Researcher: The target is carbonic anhydrase from Cyclobacterium: MQKNLYLVCPLGFAESYIQRKFGLHHYFLTALGSVFRFQEVRFVEAVVEFLKNGPIAQIILVHNLDCPLKKKIVNHSRELDSYAEKELFELYIDHYYRINPLESEQEKVRELALLHIGSLCQKLARHPLIEGVLREEGIGIGGMLIDPPCQKLEAVPVEAWKPSAISIS

The starting nanobody, numbered sequentially along its chain, is: QVQLVESGGGLVQAGGSLRLSCAASGFTGSPELGAWYRQAPGKEREWVAAIIIDVGIIKYADSVKGRFTISRDNAKNTVYLQMNSLKPEDTAVYYCYVATKRSYWGQGTQVTVSA

This is the structural model for those sequences.
């Protein structure tokens, strides 16, 4: 039975929703707002060891459309309290012209989530310590938007190897 | 058409101050966001400060909070970055960023803080 590693935010019931949808045999890596610190060597070393001890078929980048942190960012909250919020704000201002003209909070959060998936994909696929393990173990990267209250799930295409189209352009 | 002209960079001793300016012209609409980024040698570009112009919301990176102040002059269409209590780790090329319906970047201005 193939096992995936889902990268999720602990907020918004993503883990339990995915378990109900896809089974209990999958692995989860959690970080607030789905903001992972791939610049930290000890964290990356732990991820590499986990991937080598697989089998892991895919890493799936999961973002909740009901994310309170992304809502805070697109609504121009005056307080940014966490590392995750500050990283999301940087991503938001880099793409302000694409996000801000959108009509609804829901559309803005969705666009920010798509951009975030692309950014995470690049951080994984281009990481000096991770990229080799992905290639050697044949591990794919996928993206997913979820809205558990509305029972919605959308697969998001990510570039498997040359990643500049979604997150940079 | 759209031009961002940066000025105010240079060499300064630790503990000193500099004021960066970014004069913006040629927009078809009003700028909605102004920001400063910086990039030190061998590092990724990072945001430093941002102002969401219409609502007056200002944000700072933790590394500069309390030392740097972003502001703007609507009449001159200019965004400023006042940098106080400068440290050697503030050494970088500083880029102006302005958003309307598109992103615009300045050419960058070097700030060097000597120990």
């Amino acid at each position: 039975m193939q096992k995936n590693l889902y990268l999720v935010c602990p907020l918004g019931f993503a883990e339990s929703y995915i378990q109900r949808k896809f089974g209990l045999h999958h692995y989860f890596l959690t970080a607030l707002g789905s903001v992972f610190r791939f610049q930290e060597v000890r964290f990356v070393e732990a991820v590499v060891e986990f991937l080598k001890n697989g089998p892991i078929a895919q890493i799936i980048l999961v973002h909740n459309l009901d994310c309170p942190l992304k809502k805070k960012i697109v609504n121009h909250s005056r307080e940014l309290d966490s590392y995750a919020e500050k990283e999301l704000f940087e991503l938001y201002i880099d793409h302000y012209y694409r996000i801000n003209p959108l009509e609804s909070e829901q559309e803005k959060v969705r666009e920010l989530a798509l951009l975030h998936i692309g950014s995470l994909c690049q951080k994984l696929a281009r990481h000096p310590l991770i990229e080799g393990v992905l290639r050697e173990e044949g591990i794919g990267i996928g993206g997913m938007l979820i809205d558990p209250p509305c029972q919605k799930l959308e697969a998001v295409p990510v570039e498997a190897w040359k990643p500049s189209a979604i997150s940079i352009s | 058409q759209v031009q961002l002209v940066e000025s105010g960079g240079g060499l300064v001793q630790a503990g000193g101050s500099l004021r960066l300016s970014c004069a913006a012209s040629g927009f078809t609409g009003s700028p909605e966001l102004g920001a400063w980024y910086r990039q030190a040698p061998g590092k990724e570009r990072e945001w430093v400060a941002a102002i969401i112009i219409d609502v007056g919301i200002i944000k700072y990176a933790d590394s500069v909070k309390g030392r740097f102040t972003i502001s703007r002059d609507n009449a001159k269409n200019t965004v400023y970055l006042q940098m106080n209590s400068l440290k050697p780790e503030d050494t970088a090329v500083y880029y102006c960023y302005v958003a309307t319906k598109r992103s615009y970047w300045g050419q960058g201005t070097q700030v060097t803080v000597s120990a």

Modeller: The structures and binding outcomes here are all predictions, with no measurements behind them.

Researcher: What happens with L to W at position 33 and A to R at position 99?

Modeller: The pair is predicted to destabilize the complex, so the starting design remains our reference. Binder L33 in CDR1 rests against target I93 and Y96, and A99 in CDR3 also meets Y96. Larger side chains may crowd this patch, but the variant cannot be placed reliably.

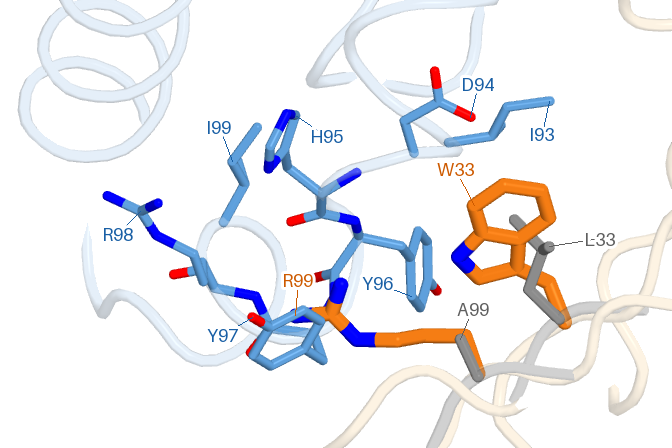
L to W at position 33 and A to R at position 99, overlaid on the reference pose near target I93 and Y96, with old side chains gray, new ones orange and target residues blue. These views use one predicted model apiece and draw its polar contacts as dashes; the description keeps to bonds found in a majority of the models.

Researcher: And I to M at position 52, I to T at 57 and Y to I at 97?

Modeller: These too are predicted to destabilize the complex. In CDR2, I52 contacts target H76 and F89, and I57 contacts H76 and R78, while binder Y97 only grazes the target. The new contacts are uncertain, though threonine would offer less nonpolar surface.

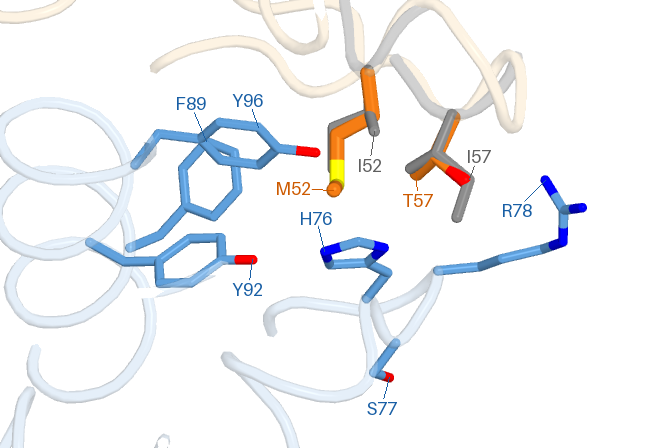
I to M at position 52 and I to T at 57, overlaid on the reference pose near target H76, R78 and F89.

Researcher: What about L to N at position 33, K to L at 59 and K to N at 101?

Modeller: The prediction is a less stable complex, with no dependable pose. Binder K59 hydrogen bonds to the backbone of target R78 and lies against L80 and F89. A leucine side chain cannot make that bond, and asparagine may suit the nonpolar surroundings of position 33 poorly.

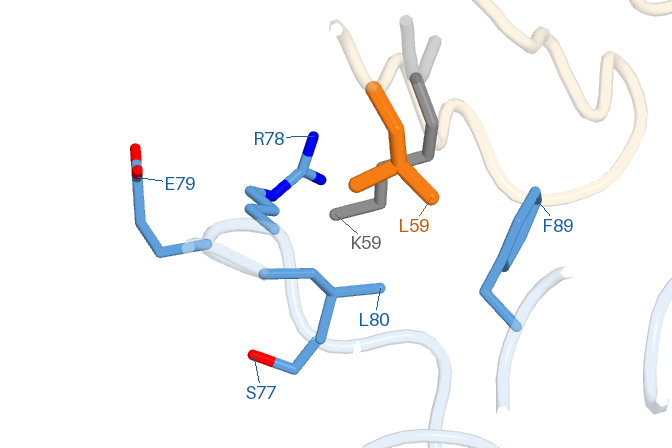
K to L at position 59, near target R78, L80 and F89.

Researcher: How do I to P at position 57, T to A at 100 and S to Y at 103 fare?

Modeller: Together they are predicted to destabilize the complex. Proline could distort CDR2 beside target H76 and R78, and tyrosine may be too large where binder S103 meets target Y97. Without a reliable structure, both are conjecture.

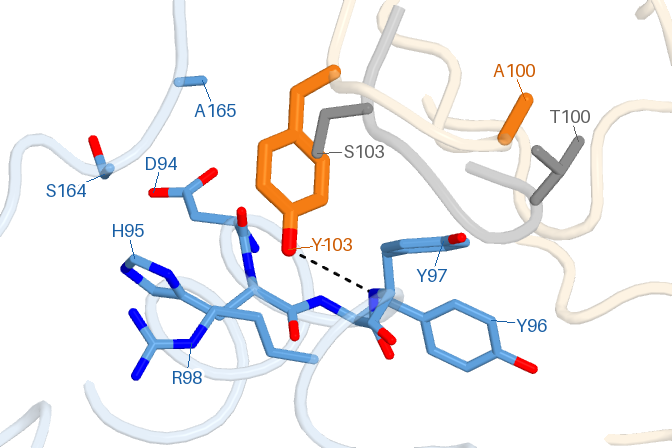
S to Y at position 103 and T to A at 100, near target Y96 and Y97.

Researcher: And Y to N at position 97 with S to V at 103?

Modeller: Destabilization is predicted again. Binder Y97 lightly touches target I93 and Y96, while S103 sits against target Y97. The variant's placement is unresolved, and these contacts do not reveal which substitution matters.

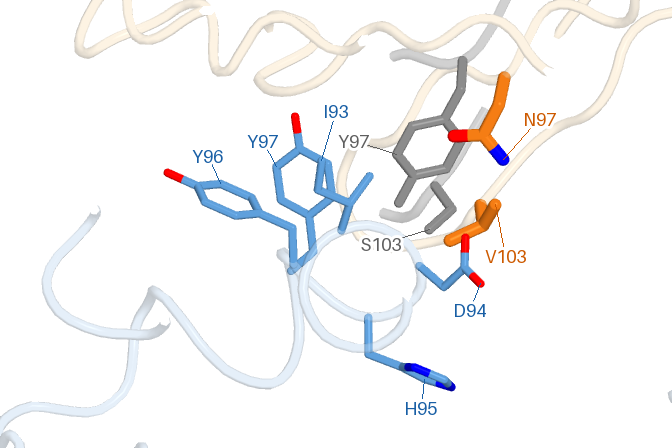
Y to N at position 97 and S to V at 103, near target I93, Y96 and Y97.

Researcher: What comes of L to I at position 33, I to W at 52 and A to G at 99?

Modeller: Predicted stability is essentially unchanged, so the reference stays. Binder W52 adds target I93 and Y96 to its contacts with H76 and F89, but I33 loses I93 and G99 loses Y96. The pose shifts, and hydrogen bonds are both made and broken. The gains and losses may cancel.

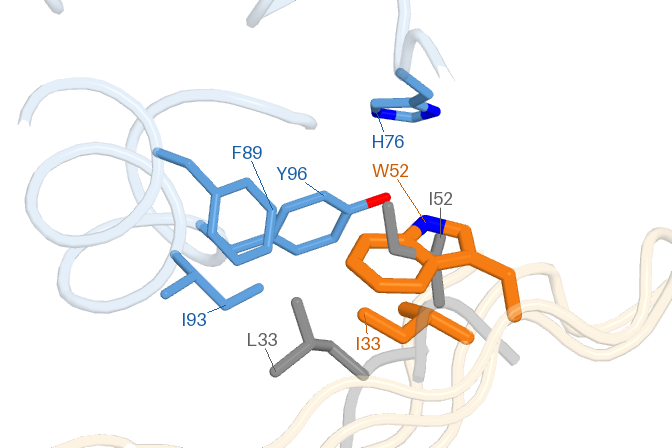
I to W at position 52 and L to I at 33, near target H76, F89, I93 and Y96.

Researcher: What about P to K at position 31, I to L at 57 and S to A at 103?

Modeller: This set is predicted to stabilize the complex, and all three enter the reference. Binder L57 keeps target H76 and R78, A103 keeps target Y97, and K31 has no steady partner. Elsewhere, binder I52 gains target Y96, while E32 loses its hydrogen bond to target N100. These modest changes do not clearly explain the gain.

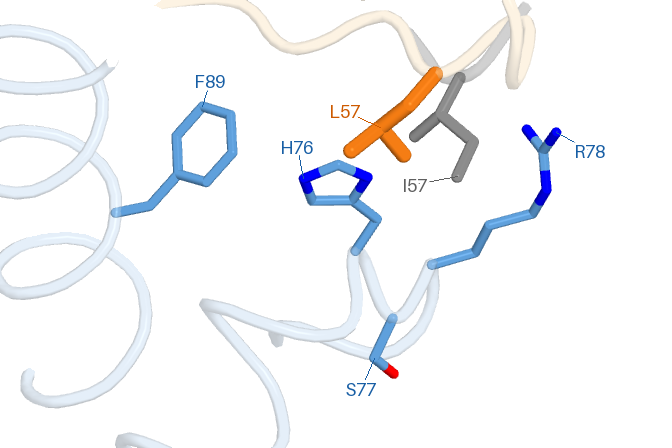
I to L at position 57, near target H76 and R78.

Researcher: And E to V at position 32, A to F at 50 and K to L at 59?

Modeller: They are predicted to destabilize the complex severely, leaving no trustworthy pose. Binder A50 sits against target I93, where phenylalanine may not fit. Leucine again removes the amine that bonds to the backbone of target R78.

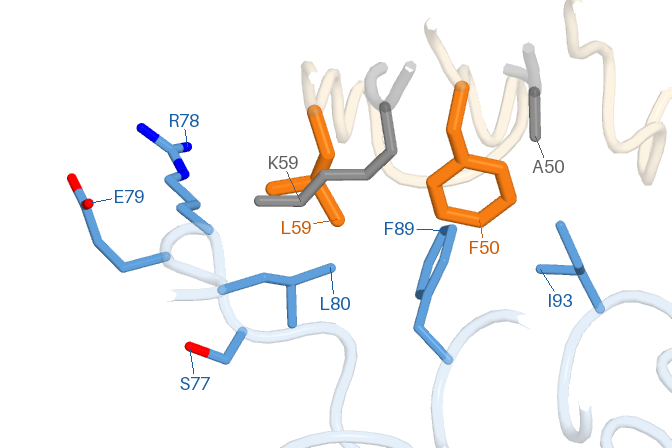
K to L at position 59 and A to F at 50, near target R78, F89 and I93.

Researcher: How about L to S at position 57, T to Y at 100 and K to F at 101?

Modeller: A large destabilization is predicted. Serine probably gives up the leucine's packing against target H76 and R78, while two aromatic rings arrive where CDR3 only brushes target Y97 and P101. Where they would settle is unclear.

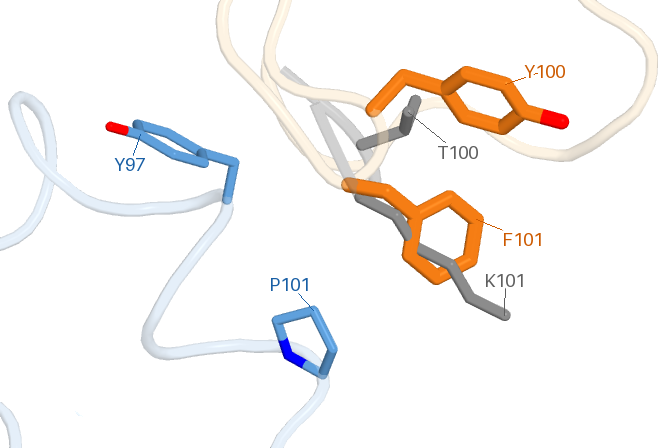
K to F at position 101 and T to Y at 100, overlaid on the reference pose near target Y97 and P101.

Researcher: What do I to P at position 52, V to D at 55 and G to S at 56 do?

Modeller: They are predicted to destabilize the complex strongly. In the reference, binder I52 contacts target H76 and Y96, and the V55 backbone bonds to target R78. Adding proline and removing glycine may reshape CDR2, although no reliable pose shows this.

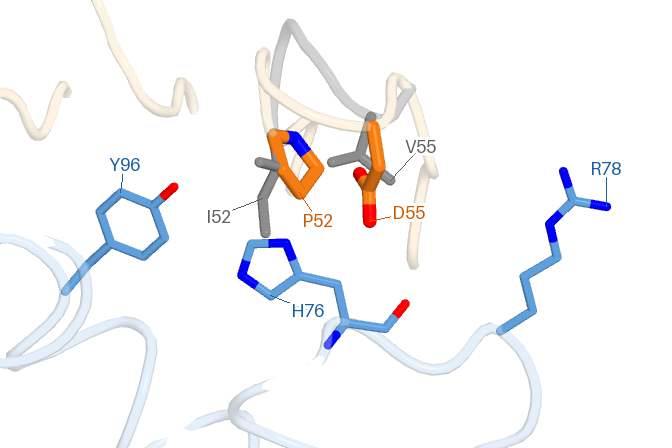
I to P at position 52 and V to D at 55, near target H76, R78 and Y96.

Researcher: And E to P at position 32, I to F at 52 and R to D at 102?

Modeller: These are predicted to stabilize the complex and are carried forward. Binder F52 keeps target H76 and Y96 and also reaches F89 and Y92, a cluster of rings that plausibly suits phenylalanine. Positions 32 and 102 remain peripheral. New hydrogen bonds join the binder's S30 backbone to target N100, and K59 to the target's S77 backbone, so F52 cannot take sole credit.

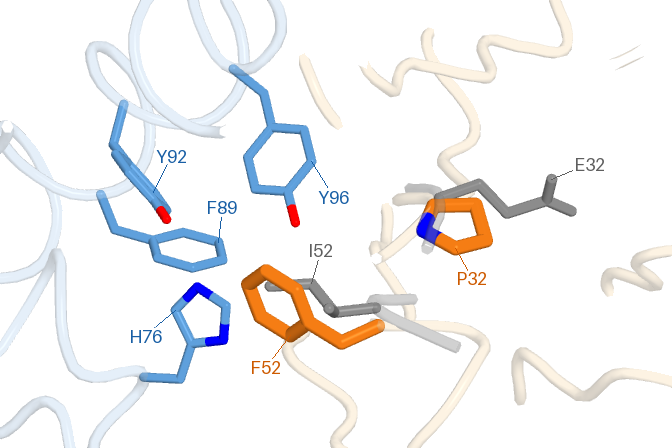
I to F at position 52 and E to P at 32, near target H76, F89, Y92 and Y96.

Researcher: What about S to I at position 30 with T to A at 100?

Modeller: The complex is predicted to be far less stable. Binder S30 and T100 both hydrogen bond through their backbones to target N100, and neither replacement does. Since backbone atoms are involved, the substitutions probably alter how the loops sit.

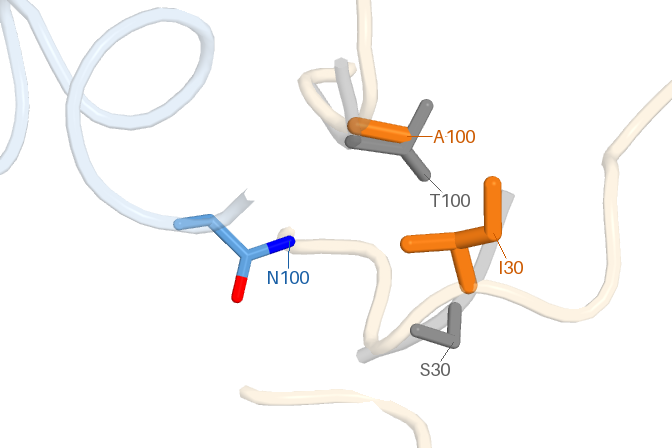
T to A at position 100 and S to I at 30, near target N100.

Researcher: And P to G at position 32 with A to F at 99?

Modeller: This pair is predicted to destabilize the complex greatly, and its geometry is uncertain. Binder A99 lies against target Y96, where phenylalanine, like arginine earlier, may lack room. Glycine could also loosen CDR1.

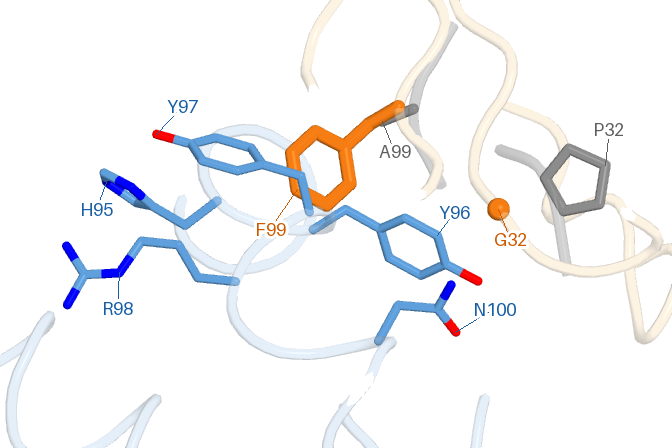
A to F at position 99 and P to G at 32, overlaid on the reference pose near target Y96 and N100.

Researcher: How do S to F at position 30, L to V at 57 and D to K at 102 fare?

Modeller: Predicted stability holds about level, and they are not adopted. Binder F30 keeps the backbone bond to target N100 and adds packing there, while V57 retains target R78 but loses H76. Position 102 only skims target Y97 with either charge.

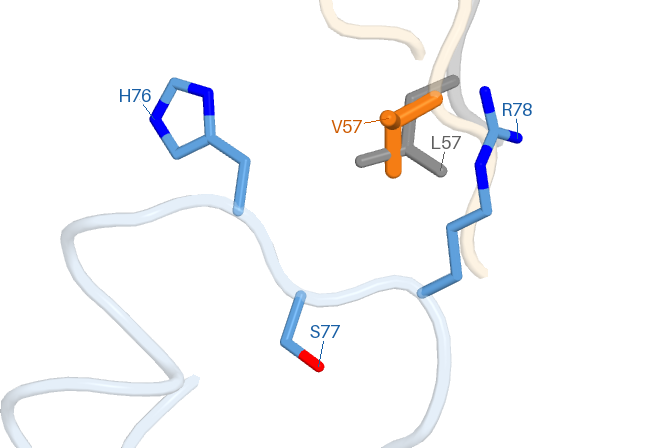
L to V at position 57, near target H76, S77 and R78.

Researcher: What about F to I at position 52, D to R at 102 and A to S at 103?

Modeller: Restoring these starting residues is predicted to destabilize the complex. Binder I52 loses target F89 and Y92, while contacts at 102 and 103 are unchanged. That supports a role for the ring at 52, though hydrogen bonds also rearrange elsewhere.

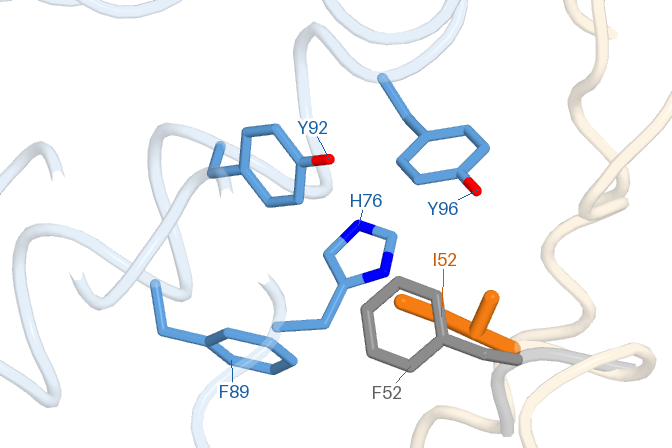
F to I at position 52, near target H76, F89, Y92 and Y96.

Researcher: And K to R at position 31, L to F at 57 and K to L at 59?

Modeller: Strong destabilization is predicted for this trial. Binder R31 gains hydrogen bonds to target N100, and F57 adds contact with S77. However, L59 keeps only target L80 and F89, losing the packing against R78 and the bonds to the S77 and R78 backbone. Every variant with L59 fares worse, which implicates the lost lysine without isolating it.

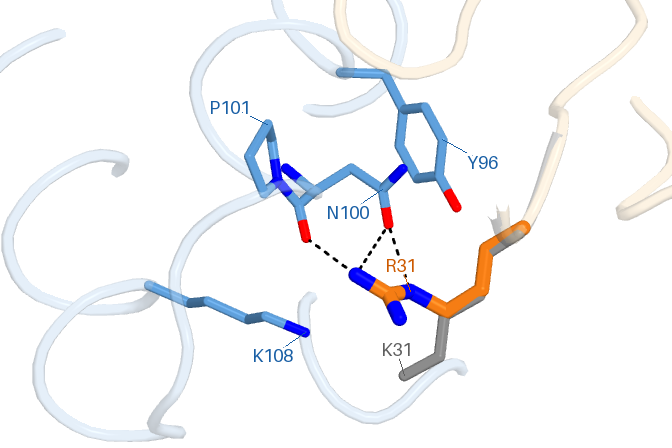
K to R at position 31, near target Y96, N100 and K108.

Researcher: What happens with K to Y at position 31 and A to L at 50?

Modeller: They are predicted to destabilize the complex sharply. Binder K31 bonds through its backbone to target Y96 and sits near the like-charged K108, while A50 now only grazes target I93. Leucine may overfill that gap, or tyrosine may disturb CDR1; the pose is too uncertain to tell.

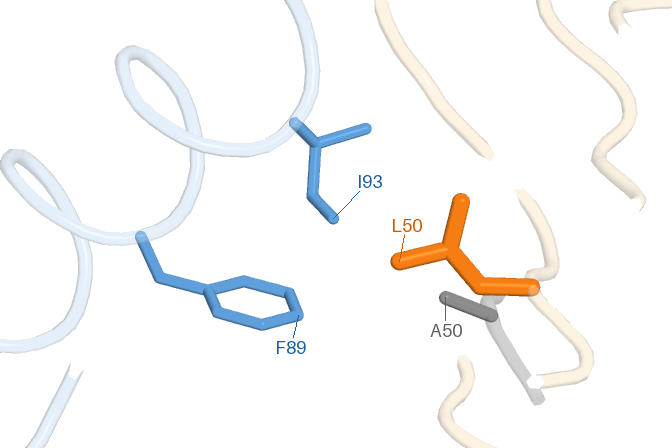
A to L at position 50, near target F89 and I93.

Researcher: And A to V at position 50 with V to T at 55?

Modeller: This pair is predicted to stabilize the complex and joins the reference. Binder V50 rests against target I93, which alanine scarcely reaches, while position 55 has no steady contact before or after. Valine plausibly fills a small gap, though T55 may contribute indirectly.

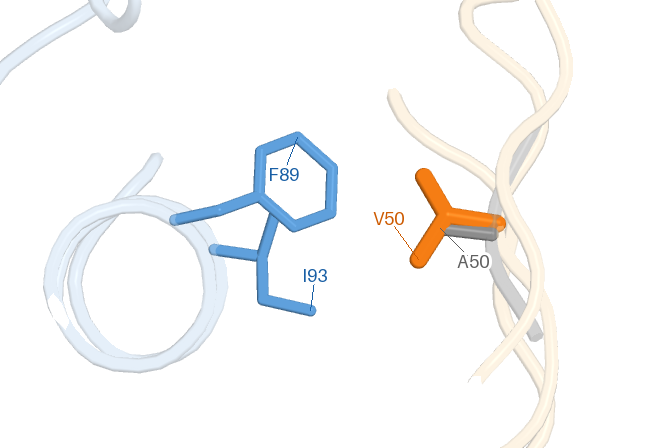
A to V at position 50, near target F89 and I93.

Researcher: Which design is best overall?

Modeller: That reference, predicted to form a far more stable complex than the start, carries K31, P32, V50, F52, T55, L57, D102 and A103: QVQLVESGGGLVQAGGSLRLSCAASGFTGSKPLGAWYRQAPGKEREWVAVIFIDTGLIKYADSVKGRFTISRDNAKNTVYLQMNSLKPEDTAVYYCYVATKDAYWGQGTQVTVSA

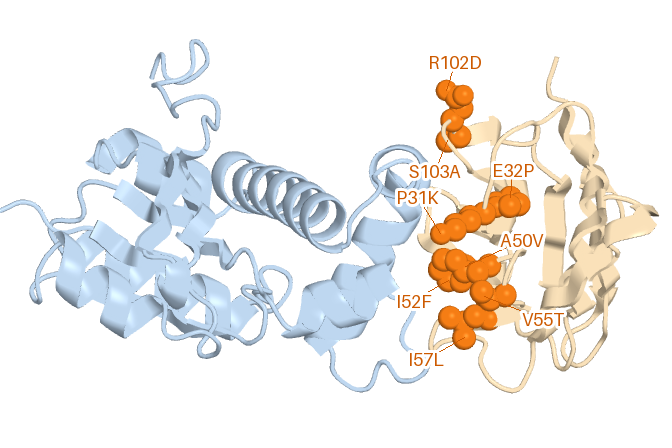
The whole final complex, with the target pale blue, the binder pale orange and side chains that differ from the start as orange spheres.

Researcher: What does this target want from a binder?

Modeller: The predictions favor nonpolar cover for the target's helical F89, Y92, I93 and Y96, supplied by binder L33, W47, a compact valine at 50 and an aromatic ring at 52. Beside the target's H76 to L80 loop, they favor a nonpolar residue such as leucine at 57, and lysine at 59 to bond with the backbone. Small residues suit binder positions 99 and 103, against target Y96 and Y97.

The favored design also has backbone bonds from binder S30 and T100 to target N100. It retains the hydrogen bond from framework Y37 to target D94 and the salt bridge from D62 to target K86, though neither position is varied.

The predictions disfavor losing K59, bulk at 50 or 99, proline at 52 or 57, and small polar residues at 57. Because the substitutions come in groups, each of these preferences remains an inference.